# Minibinder mutants against a DUF6950 domain-containing protein

The target was a DUF6950 domain-containing protein from Asticcacaulis sp. AC466.

Target sequence: MNSNRLGGFLDRAFDTPFGWRTHDCLIWPANWVALVSGRDPAAPWRNAYHDARSALRLVSDAGGIEALVRTAMAREGFEMTDTPTVGDVGLVHIISGRGVAELAGGICTAPGHWCNLTANGLLEGRARHALAFRIEAA

Starting binder sequence: MEKTIREMLEERGLEEEFDLELLEKDMPPSMLVLYEMFLSRVERQGKTPREVIEEYEERYKKEKKNGKFSFLSSPSFVSFLKVLKKIFLN

Predicted complex (target, then binder):
């Protein structure tokens, strides 16, 4: 079920330009969660920023990206998982194009595989998650 | 929970348009989402498999020329594209 819908979601993302608040590294995985589950962990954020600076301020005010995501997902009642599968979401360890380690929001495409959205488009690959949440269809 | 390539094609009514033995042999479960992404483009844009494969390659060349890190150059996607070419452009 989740894998069938995810392929189409990725196909749309493949054609969608990056845009803060609408199609970015946090909102994109949240859009998937809302579509599948009917619950929106990003609801408080959707009018809270409009560029990189205001996005970083939102993250900083929350105490970092892990705190922001954990609070939002817990508020909506999503349960964490140590064994994410297709369609689950989380934060993954990535190495940026400049060699800097960071955490990025992503959607699991297979065990050990993640897709995350950057300013330069979608990335896919093997990654180790820092947090993951089970996403079940409504 | 894990959906096979056969089940994915059956849901779309496409099971007779493909060599299912070849697909099941060459497309492990880890590529299923990428295959669904491909089929979505075929269906939503009214393009043939060949046209979509050529589009992926054209975008890859453009991104590589511009020095961009690319979804299309990931090891998983490169392997997936090789399988698609084997099936549709052989």
């Amino acid at each position: 079920m989740n894998s069938n819908r995810l392929g189409g979601f990725l196909d749309r993302a493949f054609d969608t330009p990056f845009g803060w608040r609408t199609h970015d590294c946090l909102i994109w995985p949240a859009n998937w969660v809302a579509l599948v589950s009917g619950r929106d962990p990003a609801a408080p954020w959707r009018n809270a920023y409009h560029d990189a600076r205001s996005a970083l301020r939102l993250v900083s005010d929350a105490g970092g990206i892990e705190a922001l995501v954990r609070t939002a997902m817990a508020r909506e009642g999503f349960e964490m998982t140590d064994t994410p599968t297709v369609g689950d979401v989380g934060l993954v360890h990535i190495i940026s194009g400049r060699g800097v380690a960071e955490l990025a929001g992503g959607i699991c495409t297979a065990p050990g595989h993640w897709c995350n959205l950057t300013a330069n488009g979608l990335l896919e690959g093997r990654a180790r998650h820092a947090l993951a949440f089970r996403i079940e269809a409504a | 929970m894990e959906k096979t390539i056969r089940e994915m094609l059956e849901e779309r009514g496409l099971e007779e348009e493909f060599d299912l033995e070849l697909l099941e042999k060459d497309m492990p479960p880890s590529m299923l989402v990428l295959y669904e992404m491909f089929l979505s483009r075929v269906e939503r844009q009214g393009k043939t498999p060949r046209e979509v494969i050529e589009e992926y390659e054209e975008r890859y060349k453009k991104e590589k020329k511009n020095g961009k890190f690319s979804f299309l150059s990931s090891p998983s996607f490169v392997s997936f594209l090789k399988v698609l070419k084997k099936i549709f452009l052989n």

All structures and binding outcomes here were computed predictions, and none was measured in the lab.

1. Pro28Asp + Tyr56Phe. The binder's Pro28 lay in a loop without steady target contact, and Tyr56, in helix 4, rested against target Phe14. Given these mutations, the model expected essentially unaltered binding, so the starting design remained the baseline. Asp28 found no partner and Phe56 still met target Phe14, suggesting that the tyrosine hydroxyl was dispensable.

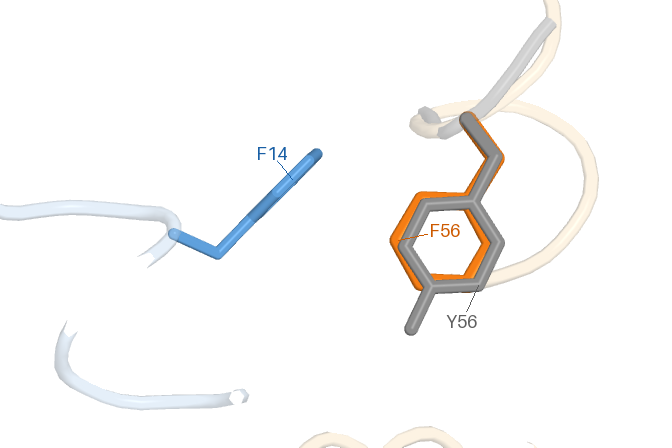
Tyr56Phe beside target Phe14, with the old side chain in gray, the new one in orange and target residues in blue. These views use one predicted model apiece and draw its polar contacts as dashes; the description keeps to bonds found in a majority of the models.

2. Lys3Phe + Val33Asp. Loop residue Lys3 grazed target Ser3 and Asn4, while Val33, in helix 3, sat against target Leu6, Val86 and Thr109. With both mutations present, the binder's hold was predicted to loosen sharply. No reliable complex emerged. Burying a carboxylate in a largely nonpolar patch was a plausible cause, although Lys3Phe may have contributed.

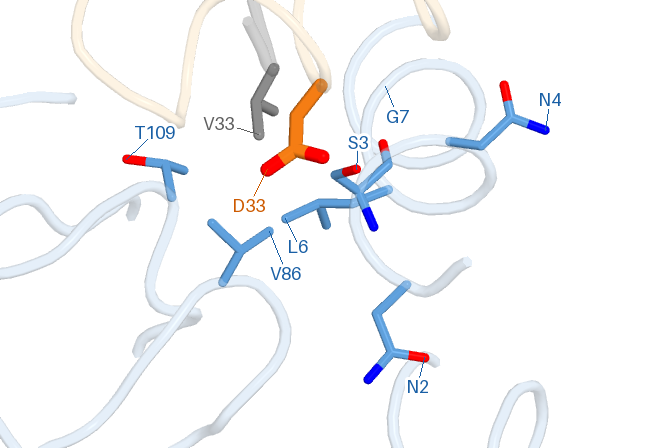
Val33Asp overlaid on the baseline pose, near target Leu6, Val86 and Thr109.

3. Met37Pro + Phe77Ile. Met37, in helix 3, covered Gly7, Leu10, Asp11 and Phe14 on a target helix, and Phe77, in helix 5, brushed target Glu124. Predicted affinity worsened greatly. The binder could not be placed with confidence. Proline lacks both methionine's reach and a backbone NH, so it probably removed packing and distorted helix 3.

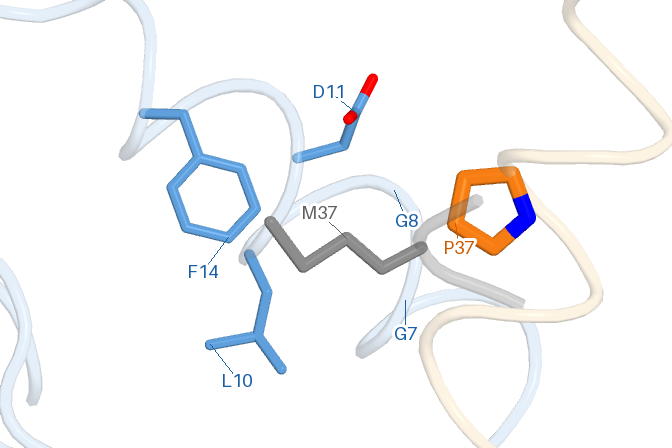
Met37Pro with target Gly7, Leu10, Asp11 and Phe14.

4. Glu36Arg + Met37Arg. In helix 3, Glu36 lay against target Ser3 and Asn4, and Met37 spanned the target helix from Gly7 to Phe14. The pair was computed to be highly unfavorable for binding. No dependable pose was found. Despite the nearby target Asp11, arginine may have been too polar for position 37, and adjacent arginines may have repelled each other.

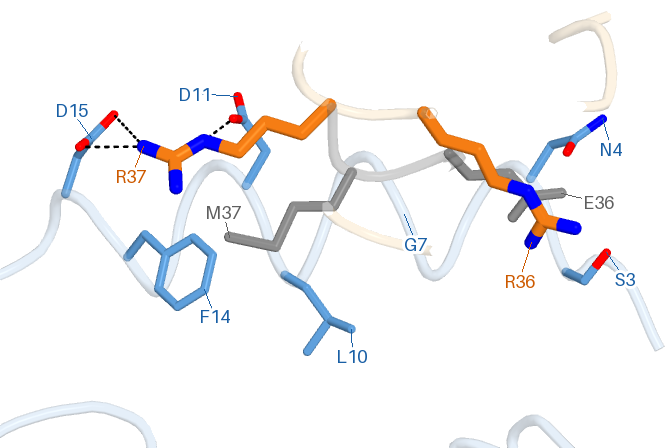
Glu36Arg + Met37Arg with target Ser3, Asn4, Leu10, Asp11 and Phe14.

5. Met37Phe + Phe69Pro. Met37 contacted target Gly7, Leu10, Asp11 and Phe14, while loop residue Phe69 only skimmed target Leu123. According to the prediction, this mutant held the target better, and it became the baseline. Both new residues kept their predecessors' partners, though binder Tyr56 left target Phe14. A flat ring may have fitted well over the space left by target Gly7, or proline may have stiffened the loop.

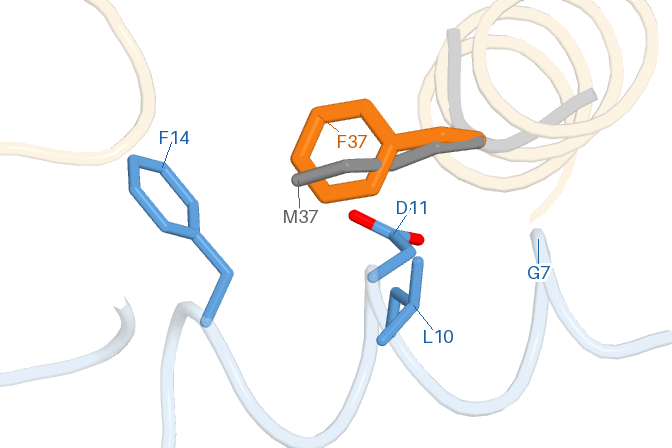
Met37Phe with target Gly7, Leu10, Asp11 and Phe14.

6. Glu2Val + Phe71Met. Glu2, in the N-terminal loop, grazed target Met1 and Asn2. Loop residue Phe71 nestled among target Phe14, Cys115, Leu122 and Glu124, sharing a backbone hydrogen bond with Leu122. Taken together, the mutations appeared to disfavor modelled binding. Val2 had no steady contact. Met71 kept the backbone bond but touched only target Leu122 and Leu123, suggesting that the ring had better bridged the target's helix and strands.

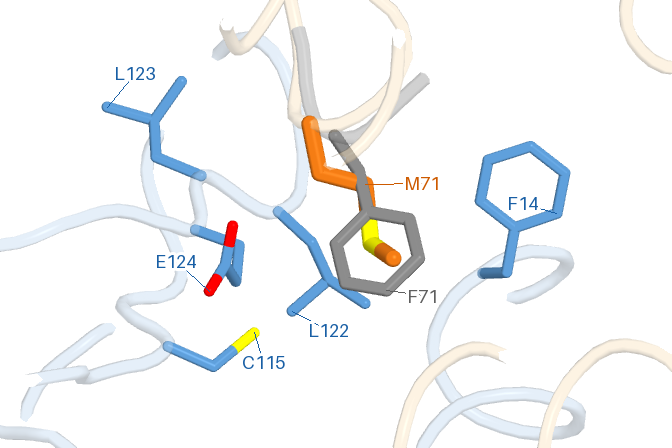
Phe71Met with target Phe14, Cys115, Leu122, Leu123 and Glu124.

7. Glu36Asp + Phe71Met. Glu36 rested on target Gly7, and Phe71 lay between target Phe14 and the strands. Given this pair, the model expected diminished binding. Asp36 gained a salt bridge to target Arg5 and a hydrogen bond to the target's Gly7 backbone, but Met71 again lacked the contacts with target Phe14, Cys115 and Glu124. Loss of the ring, shared with mutant 6, was the likelier cause.

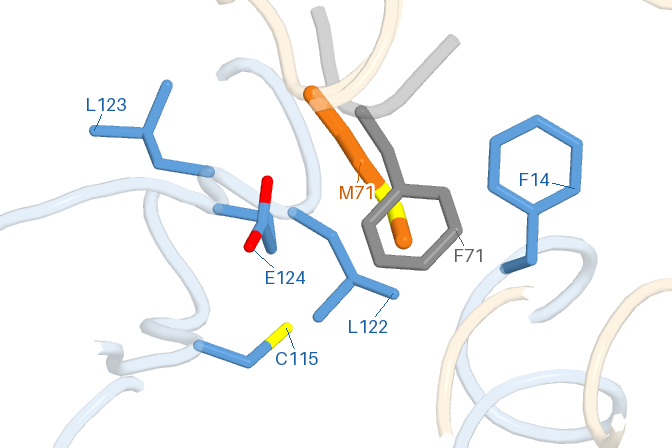
Phe71Met beside target Phe14, Cys115 and Leu122 through Glu124.

8. Met8Ser + Ser40Arg. Met8, in helix 1, had no steady target contact, and Ser40, in helix 3, hydrogen-bonded to target Asp11. With these mutations, the predicted hold loosened greatly. Arg40 lay against target Gly8 and Asp11, while binder Glu36 and Phe37 both lost target Gly7. The long arginine may have wedged the helices apart. Ser8, still without a target partner, may also have weakened the binder's fold.

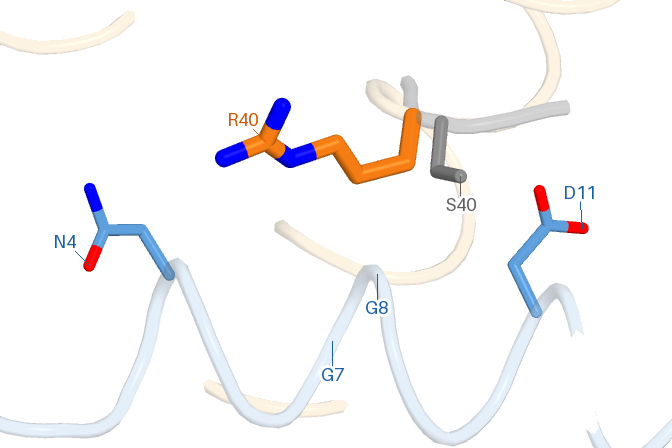
Ser40Arg with target Asn4, Gly7, Gly8 and Asp11.

9. Ser30Met + Phe37Glu. Ser30, early in helix 3, lightly touched target Ala110, and Phe37 covered target Gly7, Leu10, Asp11 and Phe14. Computed affinity fell steeply. The bound arrangement was too uncertain to read. Glutamate would have put a negative charge on a nonpolar surface next to target Asp11, probably trading good packing for repulsion.

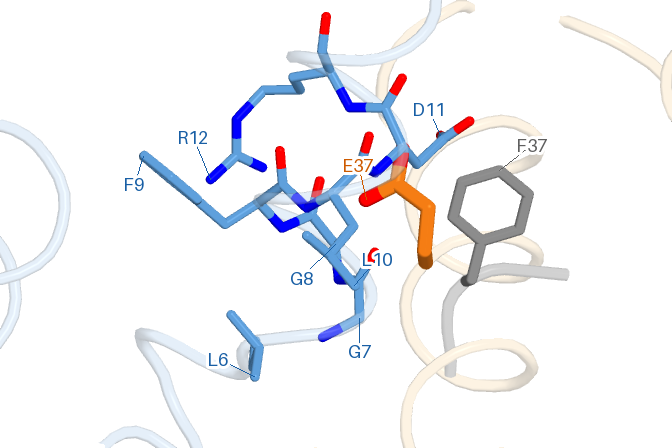
Phe37Glu overlaid on the baseline pose, near target Gly7, Leu10 and Asp11.

10. Met27Val + Glu36Asp. Loop residue Met27 made no lasting target contact, and Glu36 touched target Gly7. The pair was predicted to be favorable for binding and joined the baseline. Val27 also lacked steady contact, but Asp36 hydrogen-bonded to the backbone of target Gly7 and Gly8. Binder Pro29 and Ser30 settled against target Val86 and Ala110, while Ser40 lost target Asp11. The short carboxylate plausibly capped exposed NH groups at the start of the target helix, a benefit that Phe71Met could have masked in mutant 7.

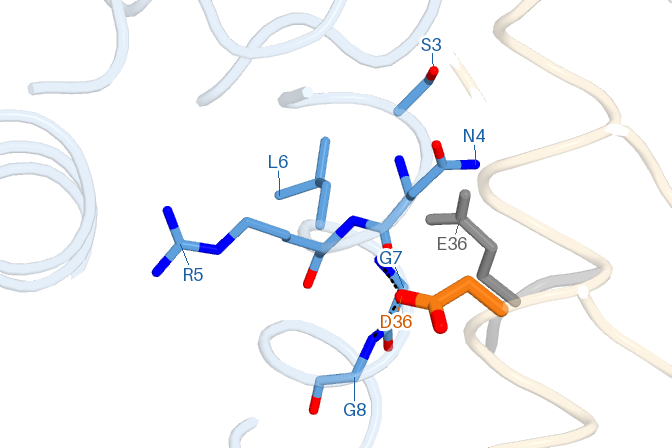
Glu36Asp with target Ser3 through Gly8.

11. Asp36Glu + Phe37Met. Asp36 bonded to the backbone of target Gly7 and Gly8, and Phe37 lay along the same target helix. According to the prediction, restoring both starting residues made the binder worse at holding the target. Glu36 touched only target Asn4, while Met37 kept the ring's partners. Because Val27 and Pro69 remained, this supported Asp36 and Phe37 as a pair without separating their contributions.

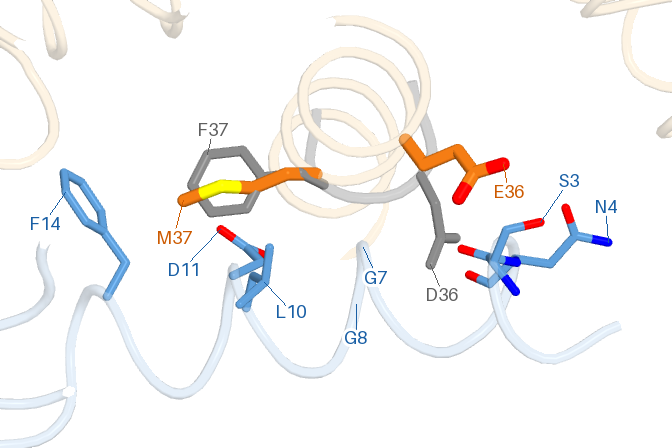
Asp36Glu + Phe37Met with target Asn4, Gly7, Gly8, Leu10 and Phe14.

12. Ser30Thr + Arg44Tyr. Ser30 rested on target Ala110, and Arg44, late in helix 3, formed salt bridges with target Asp11 and Asp15. In the model, the combination appeared to disfavor binding strongly. Thr30 added target His113, while Tyr44 hydrogen-bonded to target Asn2 and left the aspartates. Losing both salt bridges was the likeliest cost, though binder Glu2, Lys3 and Pro29 also lost contacts.

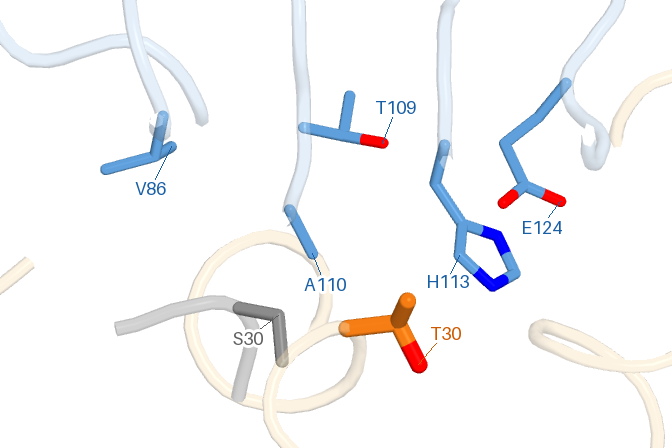
Ser30Thr with target Thr109, Ala110 and His113.

13. Leu32Asp + Ser74Arg. Leu32, in helix 3, skimmed target Ser3 and Asn4, and loop residue Ser74 hydrogen-bonded to target Glu124. Given these mutations, the model expected greatly diminished binding. There was no trustworthy pose to explain why. Arginine may have been too bulky despite its complementary charge, or aspartate may have destabilized helix 3.

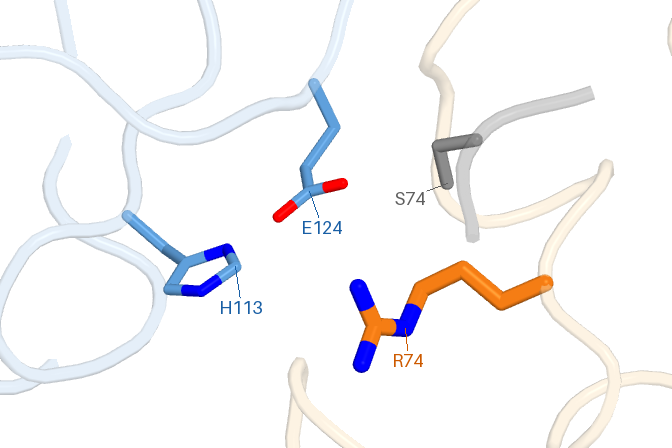
Ser74Arg overlaid on the baseline pose, near target His113 and Glu124.

14. Pro29Arg + Arg59Glu. Pro29, at the start of helix 3, touched target Val86. Arg59, in helix 4, lay on target Phe14 and paired with target Asp15. With both replaced, the hold was predicted to loosen markedly. Arg29 had no steady partner, and Glu59 only grazed target Phe14. Charge reversal near an aspartate and the lost proline packing could each have mattered.

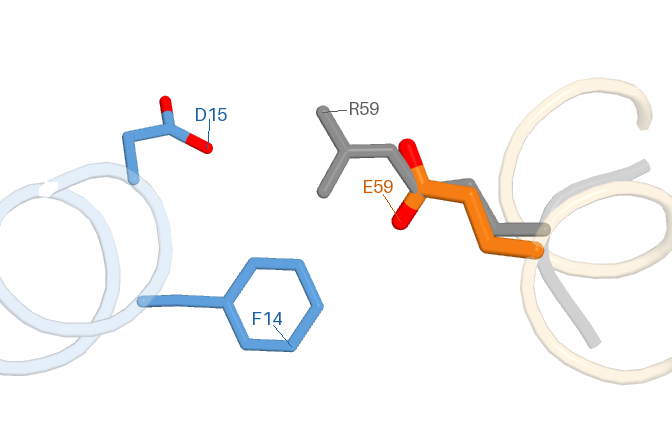
Arg59Glu with target Phe14 and Asp15.

15. Phe37Val + Arg59Lys. Phe37 reached from target Gly7 to Phe14, and Arg59 engaged target Phe14 and Asp15. Predicted affinity dropped far below the baseline. Lys59 kept both partners, whereas Val37 fell short of target Phe14, and binder Glu2, Lys3 and Pro29 lost contacts. Valine, short and less suited to helices, seemed the more probable cause.

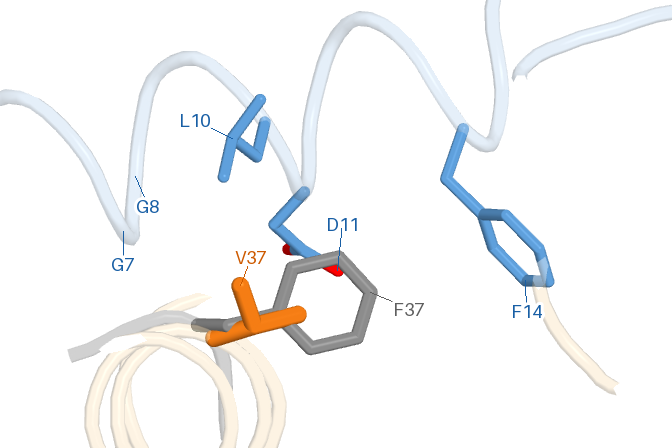
Phe37Val with target Gly7, Leu10, Asp11 and Phe14.

16. Arg41Tyr + Phe71Leu. Arg41, in helix 3, formed salt bridges with target Asp11 and Asp15, and Phe71 contacted target Leu10, Phe14, Cys115, Leu122 and Glu124. The computed effect on binding was very unfavorable. No convincing complex formed. The mutant gave up a charge anchor and an aromatic anchor at once, and either loss might have dominated.

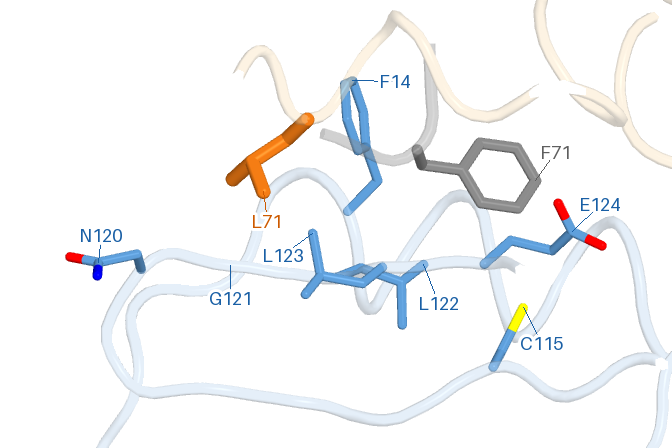
Phe71Leu overlaid on the baseline pose, near target Phe14, Cys115 and Leu122.

17. Arg41Gly + Arg44Lys. Both binder arginines paired with target Asp11 and Asp15. According to the prediction, this mutant held the target less well. Lys44 preserved both salt bridges, but Gly41 scarcely reached target Asp11. The cost probably came from the missing charge and packing at position 41, perhaps compounded by glycine's flexibility within a helix.

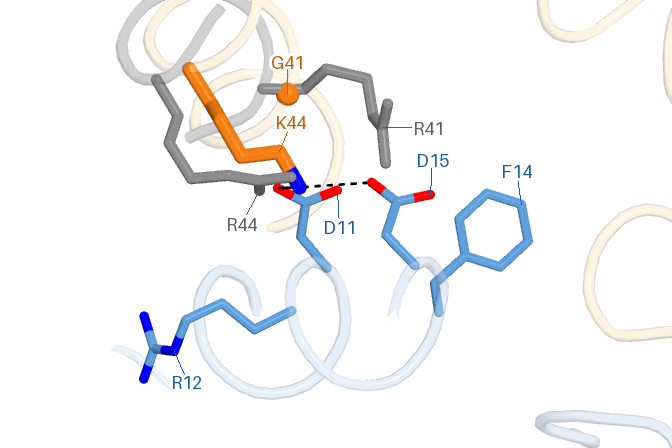
Arg41Gly + Arg44Lys with target Asp11, Arg12, Phe14 and Asp15.

18. Pro29Leu + Val33Glu. Pro29 sat against target Val86, and Val33 against target Ser3 and Leu6. Together, the mutations appeared to disfavor predicted binding severely. The binder's placement was uncertain. As in mutant 2, an acid at position 33 would have faced target Leu6, suggesting a need for a nonpolar residue, though neither mutant tested this alone.

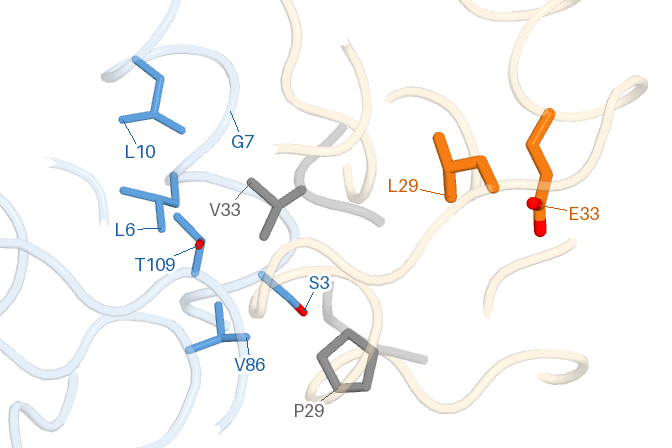
Pro29Leu + Val33Glu overlaid on the baseline pose, near target Ser3, Leu6 and Val86.

19. Ser76Ala + Lys82Glu. In helix 5, Ser76 hydrogen-bonded to target Glu124, and Lys82 had no steady target contact. Given this pair, the model expected improved binding, and the mutant became the baseline. Ala76 only brushed target Glu124, and Glu82 found no partner. Elsewhere, binder Glu2 bonded to the backbone of target Met1, Ser40 regained target Asp11, and Ser30 lost target Ala110. Contacts at the mutated sites did not explain the gain, though alanine may have steadied the helix.

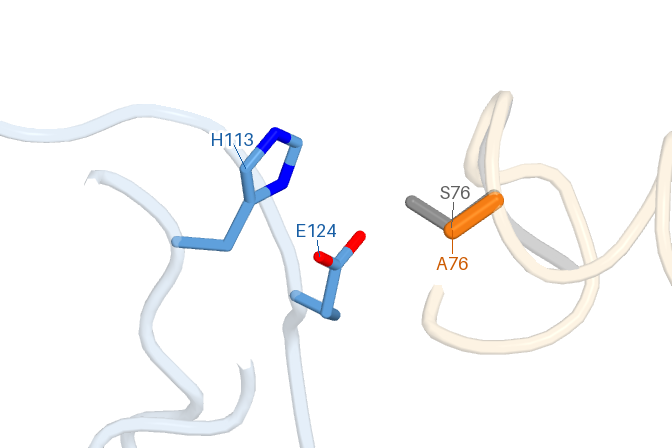
Ser76Ala with target His113 and Glu124.

Mutant 19 was the best design overall and was predicted to bind far better than the start. It carried Met27Val + Glu36Asp + Met37Phe + Phe69Pro + Ser76Ala + Lys82Glu.

Final binder sequence: MEKTIREMLEERGLEEEFDLELLEKDVPPSMLVLYDFFLSRVERQGKTPREVIEEYEERYKKEKKNGKPSFLSSPAFVSFLEVLKKIFLN

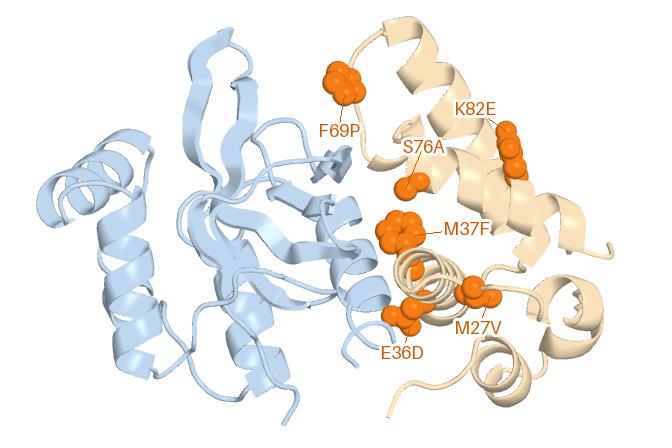
The final complex, with the target in pale blue, the binder in pale orange and side chains that differ from the start as orange spheres.

The predictions favored a binder whose helix 3 matched the changing chemistry along the target's N-terminal helix. This meant nonpolar Val33 against target Leu6, short acidic Asp36 at the backbone of target Gly7 and Gly8, and aromatic Phe37 reaching from target Gly7 to Phe14. Farther along, they favored small Ser40 beside target Asp11 and positive charges at positions 41 and 44 facing target Asp11 and Asp15. Outside that helix, the preferred design kept Arg59 on target Phe14, Ser74 bonded to target Glu124, and Phe71 between the target's helix and strands, its backbone paired with target Leu122.

Mutations came in pairs, so preferences at single positions remained inferences. The predictions disfavored mutants with an acid at binder position 33, with proline, valine or a charge at 37, or with arginine replacing serine at 40 or 74. They also went against those that replaced Pro29, removed the ring at 71, or lost a positive charge at 41, 44 or 59.